Interviewer: The target is a nucleoside deaminase from Actinomycetota: MLDELEPPMRRALELAWEAYRAGSFPVGSVITDPRGDIVVEGRNRAGEGEAPPGRMRNSAIAHAEVDALSQLPMGEYSQHTLYTSLEPCLLCRSAMVMTHIGTVHFLAADSLCEGLDRLPEINGHASRRHPTMAGPGHGVVAEFAGTLPMAVLLLFNRDGTTAAHYAQHAPSRVAAARRILDEDLWPPRRLSLEAAIDHLSPVLSG

The starting nanobody, numbered sequentially, is: EVQLVESGGGLVQAGGSLRLSCVASGITSSSNSGAWYRQPPGNERDWVATIIMGMTKYADSVKGRFTVSRDNAKNTLYLQMNSLEPEDTATYYCWDMPREIWGQGTLVTVSS

A model of the two together, with the target as the first chain:
Amino acid sequence: MLDELEPPMRRALELAWEAYRAGSFPVGSVITDPRGDIVVEGRNRAGEGEAPPGRMRNSAIAHAEVDALSQLPMGEYSQHTLYTSLEPCLLCRSAMVMTHIGTVHFLAADSLCEGLDRLPEINGHASRRHPTMAGPGHGVVAEFAGTLPMAVLLLFNRDGTTAAHYAQHAPSRVAAARRILDEDLWPPRRLSLEAAIDHLSPVLSG
Amino acid sequence: EVQLVESGGGLVQAGGSLRLSCVASGITSSSNSGAWYRQPPGNERDWVATIIMGMTKYADSVKGRFTVSRDNAKNTLYLQMNSLEPEDTATYYCWDMPREIWGQGTLVTVSS
Repeated sequence: MLDELEPPMRRALELAWEAYRAGSFPVGSVITDPRGDIVVEGRNRAGEGEAPPGRMRNSAIAHAEVDALSQLPMGEYSQHTLYTSLEPCLLCRSAMVMTHIGTVHFLAADSLCEGLDRLPEINGHASRRHPTMAGPGHGVVAEFAGTLPMAVLLLFNRDGTTAAHYAQHAPSRVAAARRILDEDLWPPRRLSLEAAIDHLSPVLSG
Repeated sequence: EVQLVESGGGLVQAGGSLRLSCVASGITSSSNSGAWYRQPPGNERDWVATIIMGMTKYADSVKGRFTVSRDNAKNTLYLQMNSLEPEDTATYYCWDMPREIWGQGTLVTVSS
């Protein structure tokens, strides 16, 4: 299942798993150069008090995509590709516009991102600089990538509005996320990424 | 090197209370996340409670009786255990999620 992913996307999902185990939101990202080599890795660190020098942590904006993009020095990136495990939010799309990253692949759709594809229609700067978007992926691995962050968001139970939105737009993913909260994947366990996907595969495929 | 030291265990009568502490040393700042596990005599280590980014979750067997909390200024994770039952007898371990390290454990014995 994981071996069906392109190597950069597999690495992004591995970084998402690392974030989950560390107690942060489970999203990971990598950036490849025009040759396809990974040159930057990033992940969410919102739940962590420590990070490598110069990296964000313990902050709502410590998103994987921003963590990766912020490591790029001033330069030209229209031929570079960002791979990320979850559909980019408004914050992260704005960072993509600012860096002029050329292409973004995302693995899991996120219905909270509804309407963001129209950003280039609304703002001229975004229209000229917004990356080409490719996604979502399909199958059990893609659903796993979307289920992990949903499980963490539902734990917060912050306003009921988010839970209601997902119950309406992604009810099967809500069911899988609740299984994470109630079963062997919760609390974050020492399972390999492959083992965690295999454990949830019946719920995610069905 | 980061070390975790649990304390606060001991012998207590059923219905009683204990507060466990887990102090992390050798770090300059703490995570907002951590967990407690327990290992009953002759059994495997079981999950008890987790705190992630200030939010808490509990095993069904301890809900309403146990409370996990964290004092980031002291780099200390707490487990407040109320209404203790003989089935809560175990060695209790803290788990630091980012570094994936265990403490040495503190024994809790609940007598009937």

Designer: All structures and binding outcomes here are computed, not measured.

Interviewer: Does changing the binder's Gly34 to Met in CDR1 and Met55 to Leu in CDR2 weaken binding?

Designer: No, it strengthens predicted binding, and both carry forward. Leu55 keeps methionine's contact with target Phe156 and adds Leu155, a suitably greasy neighbour. Position 34 makes no lasting contact either way, but neither substitution is isolated.

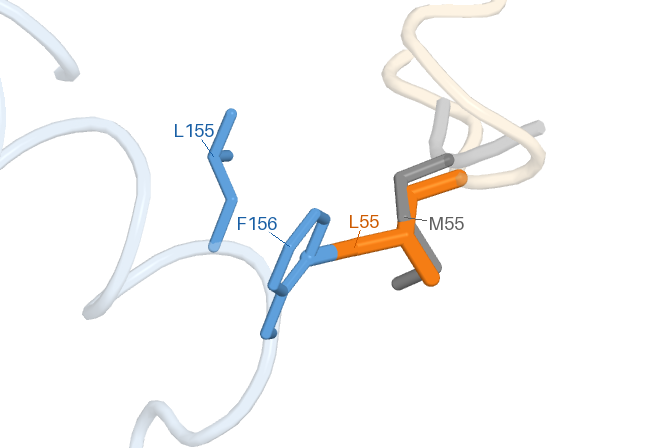
Met55 to Leu beside Leu155 and Phe156, with the old side chain gray, the new orange and target residues blue. The close-ups each come from a single predicted structure, whose polar contacts are dashed; only those that persist from model to model count as bonds in the text.

Interviewer: With Asn32 to Pro in CDR1 and Trp95 to Arg in CDR3, is the binder less sticky?

Designer: Yes, far less, with no reliable pose predicted. Asn32 hydrogen-bonds to target Gly47 and Asn58, while Trp95 only grazes target Arg190. Proline cannot donate hydrogen bonds and arginine adds positive charge, so either could be responsible.

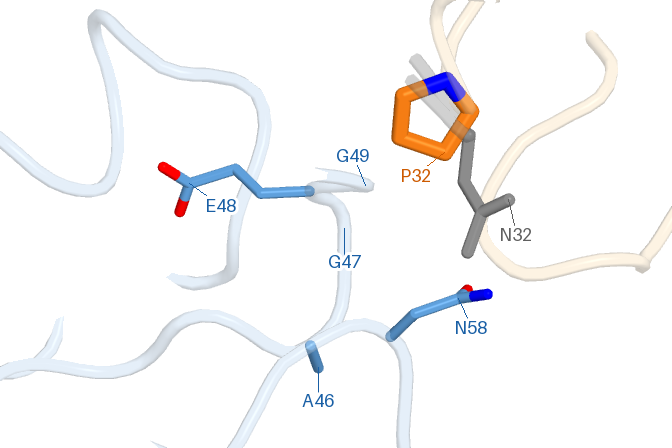
Asn32 to Pro near target Gly47 and Asn58.

Interviewer: Does Met97 to Val in CDR3 make a weaker binder?

Designer: Yes, much weaker in prediction, without a convincing pose. Met97 rests against target Ala22, and short, branched valine may lack the reach.

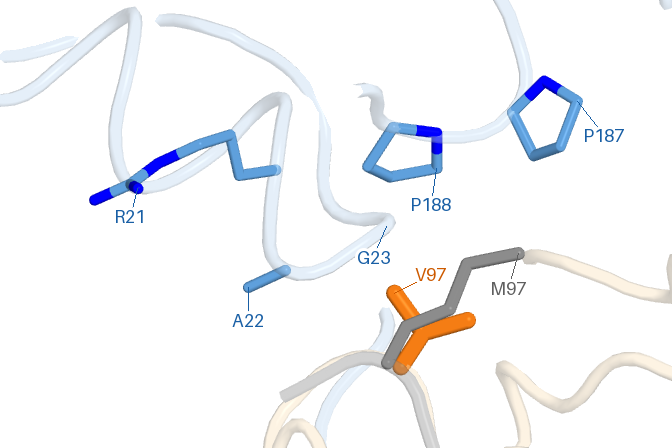
Met97 to Val, overlaid on the earlier pose, near target Ala22 and Pro188.

Interviewer: Would Pro98 to Trp, next door, hold the target more firmly?

Designer: No, far less firmly, with no dependable predicted pose. Pro98 sits against target Ala22 and Glu48, where a broad, rigid indole may not fit.

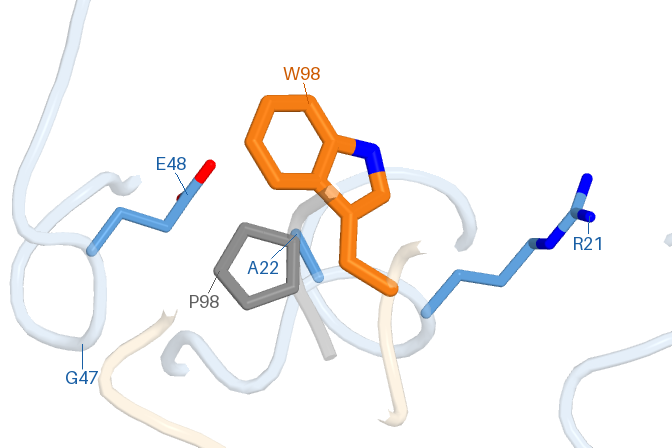
Pro98 to Trp near target Ala22 and Glu48.

Interviewer: Does Ser33 to Tyr in CDR1 cost us anything?

Designer: Yes, much predicted binding is lost, and the pose becomes uncertain. Ser33 hydrogen-bonds to the backbones of target Gly23 and Gly47, a close approach that probably leaves no room for a ring.

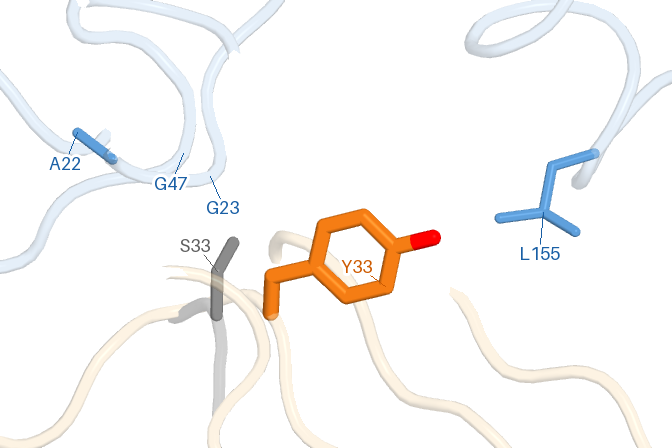
Ser33 to Tyr near target Gly23 and Gly47.

Interviewer: The Pro98 to Tyr candidate and the running best bind about equally. True or false?

Designer: False; it is predicted to bind far worse, again without a trustworthy pose. A second aromatic replacing proline's contacts with target Ala22 and Glu48 suggests such rings fit poorly here.

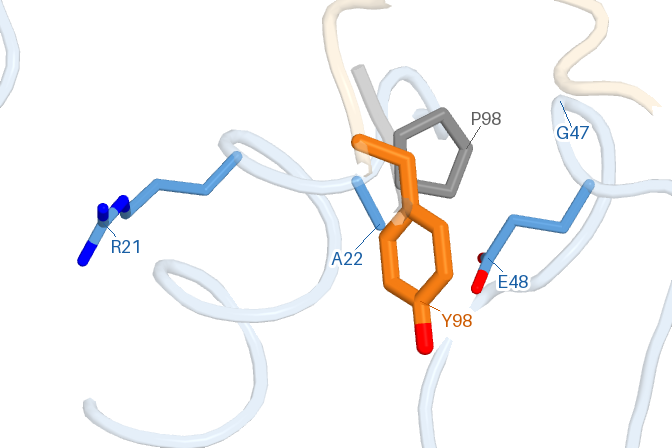
Pro98 to Tyr near target Ala22 and Glu48.

Interviewer: Does Lys57 to Ser in CDR2 weaken binding?

Designer: No, it strengthens predicted binding and is kept. Lysine touches target Leu155 and hydrogen-bonds to Leu181's backbone. Serine instead bonds to Leu155's backbone and touches both Leu155 and Phe156, although binder Met53 loses Phe156. A small, uncharged residue may suit this hydrophobic helix better.

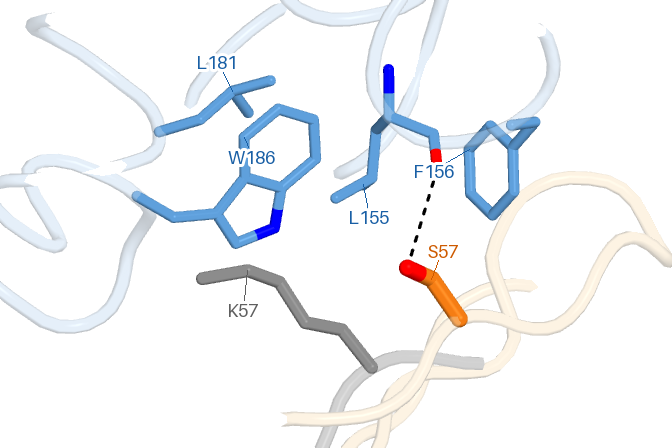
Lys57 to Ser near target Leu155, Phe156 and Leu181.

Interviewer: With Ser33 to Arg, is the binder less sticky?

Designer: Yes, far less, and no credible pose is predicted. Arginine can hydrogen-bond but, like tyrosine, is probably too large for serine's place against target Gly23 and Gly47.

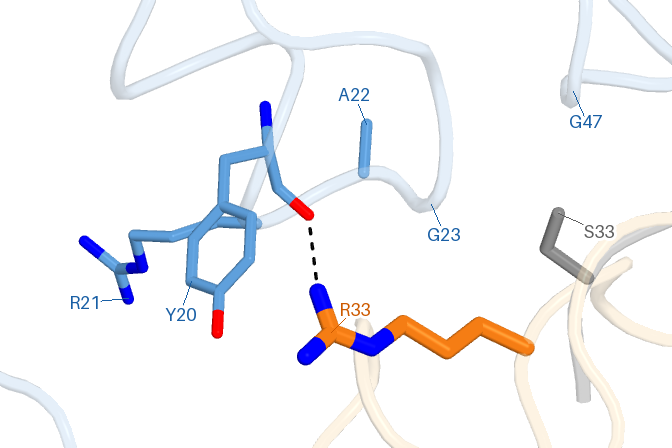
Ser33 to Arg near target Gly23 and Gly47.

Interviewer: Does Trp95 to Met make a weaker binder?

Designer: Not weaker; it is predicted stronger and becomes the running best. Both side chains lie against target Pro188. Meanwhile, binder Ser31 gains a hydrogen bond to target Asn58, and binder Asn32 trades target Gly47 and Asn58 for Gly49's backbone. These exchanges don't clearly explain the gain.

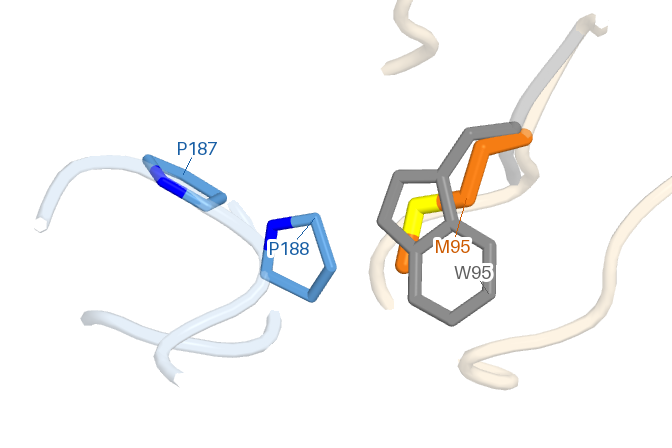
Trp95 to Met near target Pro187 and Pro188.

Interviewer: Would Glu100 to Leu in CDR3 hold the target more firmly?

Designer: No, the predicted hold is far looser. The salt bridge to target Arg21 gives way to contact with Arg189, and binder Met97 shifts from target Ala22 to Trp186. The charge pair probably anchors this loop.

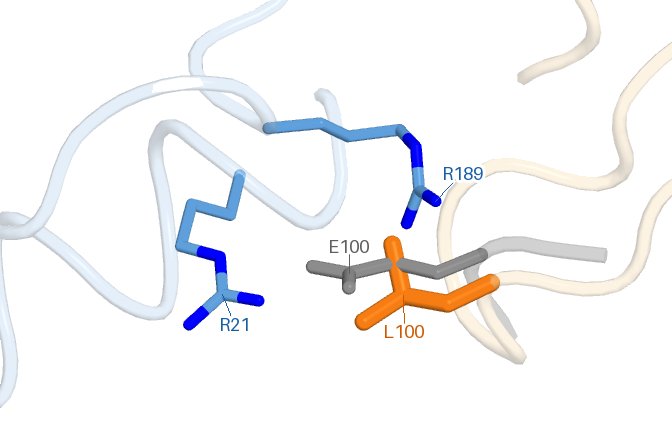
Glu100 to Leu near target Arg21 and Arg189.

Interviewer: Does Ile52 to Ala in CDR2 cost us anything?

Designer: No, it gains predicted binding and carries forward. Isoleucine touches target Gly23, Phe156 and Trp186; alanine keeps only Phe156. Binder Met97 picks up Trp186, while binder Tyr37, Met95 and Trp102 lose target Pro188. Despite these losses, less bulk may let the surfaces settle together better.

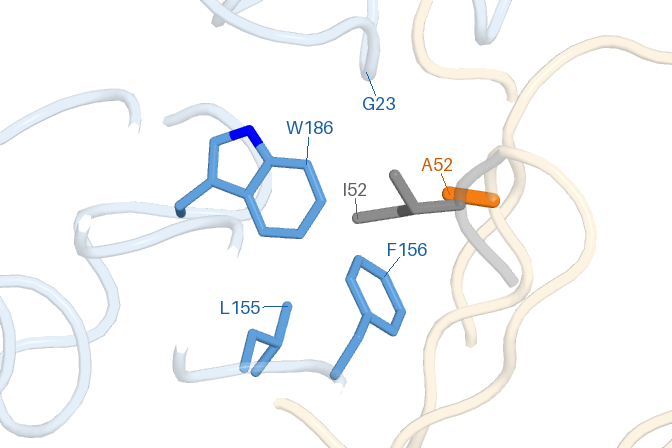
Ile52 to Ala near target Gly23, Phe156 and Trp186.

Interviewer: The Ala52 to Thr candidate and the running best bind about equally. True or false?

Designer: False; it is predicted to bind worse. Threonine retains target Phe156 and even adds a hydrogen bond to Gly23's backbone. But it branches near the backbone, as isoleucine does, so crowding may outweigh that bond.

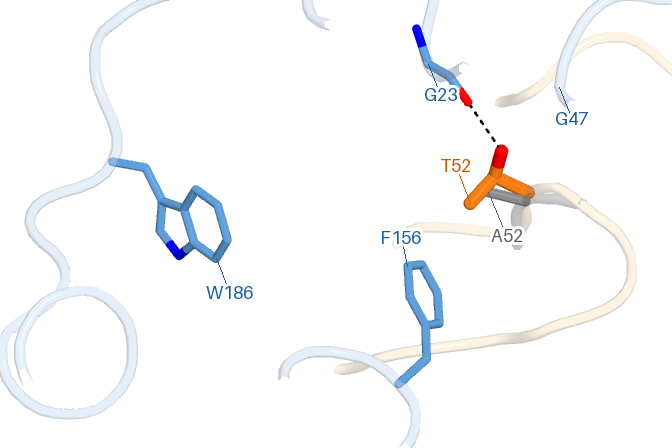
Ala52 to Thr near target Gly23 and Phe156.

Interviewer: Do Thr50 to Ala and Met53 to Val in CDR2, plus Pro98 to Ala, weaken binding?

Designer: Yes, greatly in prediction, and the pose moves. Met53 covers target Ser24, Phe25 and Ala46, whereas valine only brushes Ala46. Ala50 retains target Phe156, and Ala98 keeps Ala22 but loses Glu48. A new salt bridge from binder Asp60 to target Arg158 doesn't compensate. Losing methionine's reach is a plausible cause, though not isolated.

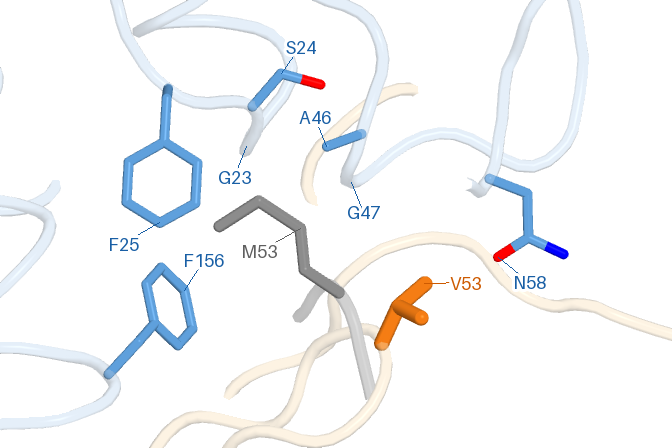
Met53 to Val near target Ser24, Phe25 and Ala46.

Interviewer: With Ser31 to Arg in CDR1, Thr50 to Ile and Met95 to Phe, is the binder less sticky?

Designer: No, it is predicted stickier, and all three are kept. Arg31 leans on target Asn58, which serine only skims. Ile50 extends threonine's contact with target Phe156 to Leu155 and Trp186, matching that hydrophobic patch. Phe95 meets target Pro187, where Met95 has no stable partner. No single substitution can claim the credit.

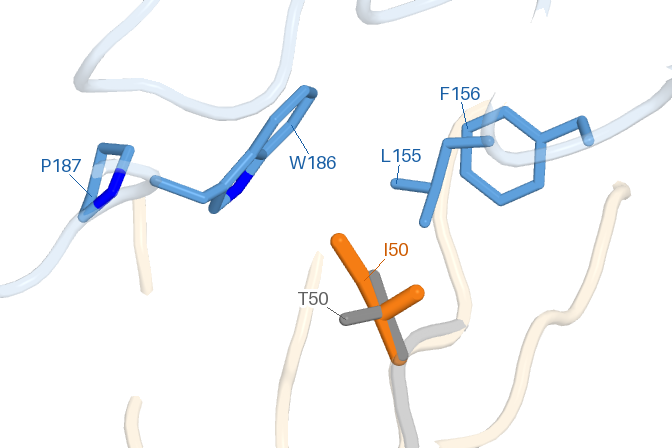
Thr50 to Ile near target Leu155, Phe156 and Trp186.

Interviewer: Does Pro98 to Arg make a weaker binder?

Designer: Not weaker, just equivalent in prediction, so proline stays. Arginine forms salt bridges with target Glu48 and Glu50, but loses Ala22 and approaches positively charged Arg45, perhaps cancelling the benefit. Its flexibility and charge may explain why it is tolerated where aromatics are not.

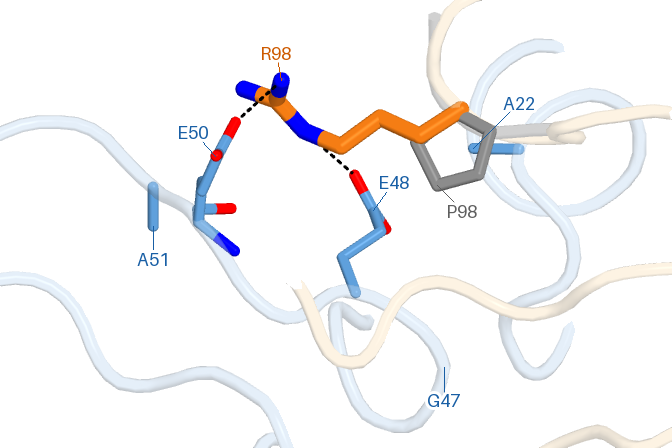
Pro98 to Arg near target Ala22, Glu48 and Glu50.

Interviewer: Would Arg31 to Ser with Phe95 to Trp hold the target more firmly?

Designer: No, about as firmly in prediction, so the running best stands. Ser31 keeps the contact with target Asn58 and adds a hydrogen bond, while the ring at 95 moves from target Pro187 to Pro188. This hints that Ile50 matters most in the earlier trio, without proving it.

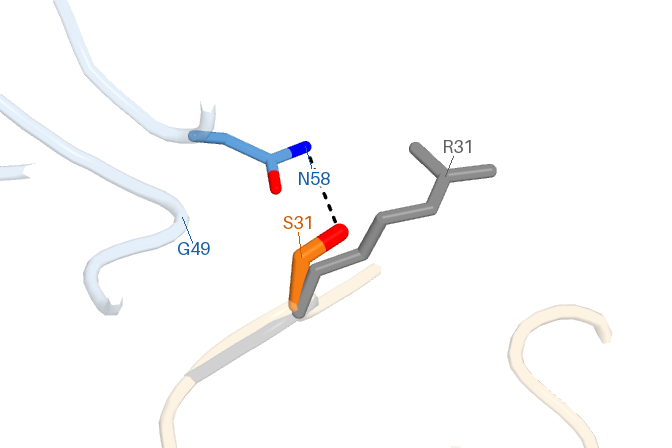
Arg31 to Ser near target Gly49 and Asn58.

Interviewer: Which design is best overall?

Designer: The one carrying Arg31, Met34, Ile50, Ala52, Leu55, Ser57 and Phe95, predicted to bind far better than the start: EVQLVESGGGLVQAGGSLRLSCVASGITSSRNSMAWYRQPPGNERDWVAIIAMGLTSYADSVKGRFTVSRDNAKNTLYLQMNSLEPEDTATYYCFDMPREIWGQGTLVTVSS

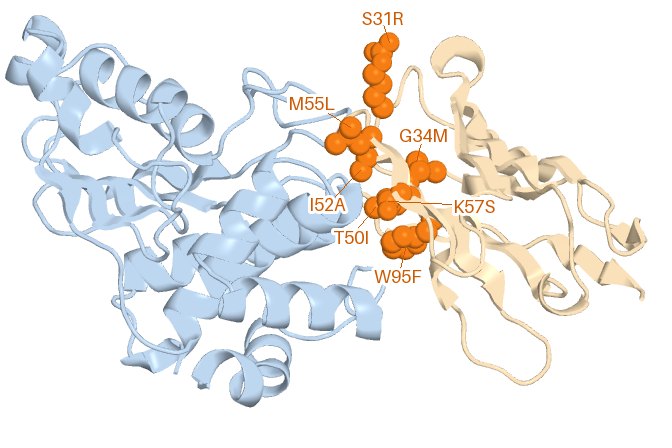
The final complex, with the target pale blue, the binder pale orange and substituted side chains as orange spheres.

Interviewer: What does this target want from a binder?

Designer: The predictions favor covering target Leu155, Phe156 and Trp186 with hydrophobic Ile50 and Leu55, alongside small Ala52 and Ser57. They favor little Ser33 against the target's glycine backbones, long Met97 against Ala22 and, less certainly, Met53 across Ser24, Phe25 and Ala46. Binder Glu100 pairs with target Arg21, and binder Arg99 with target Glu50, though Arg99 is never varied. Positions 31 and 95 appear to allow some choice.

They disfavor bulk at 33, branching at 52, valine at 97, aromatics at 98 and replacing Glu100 with leucine. Extra hydrogen bonds or salt bridges alone do not guarantee better predicted binding.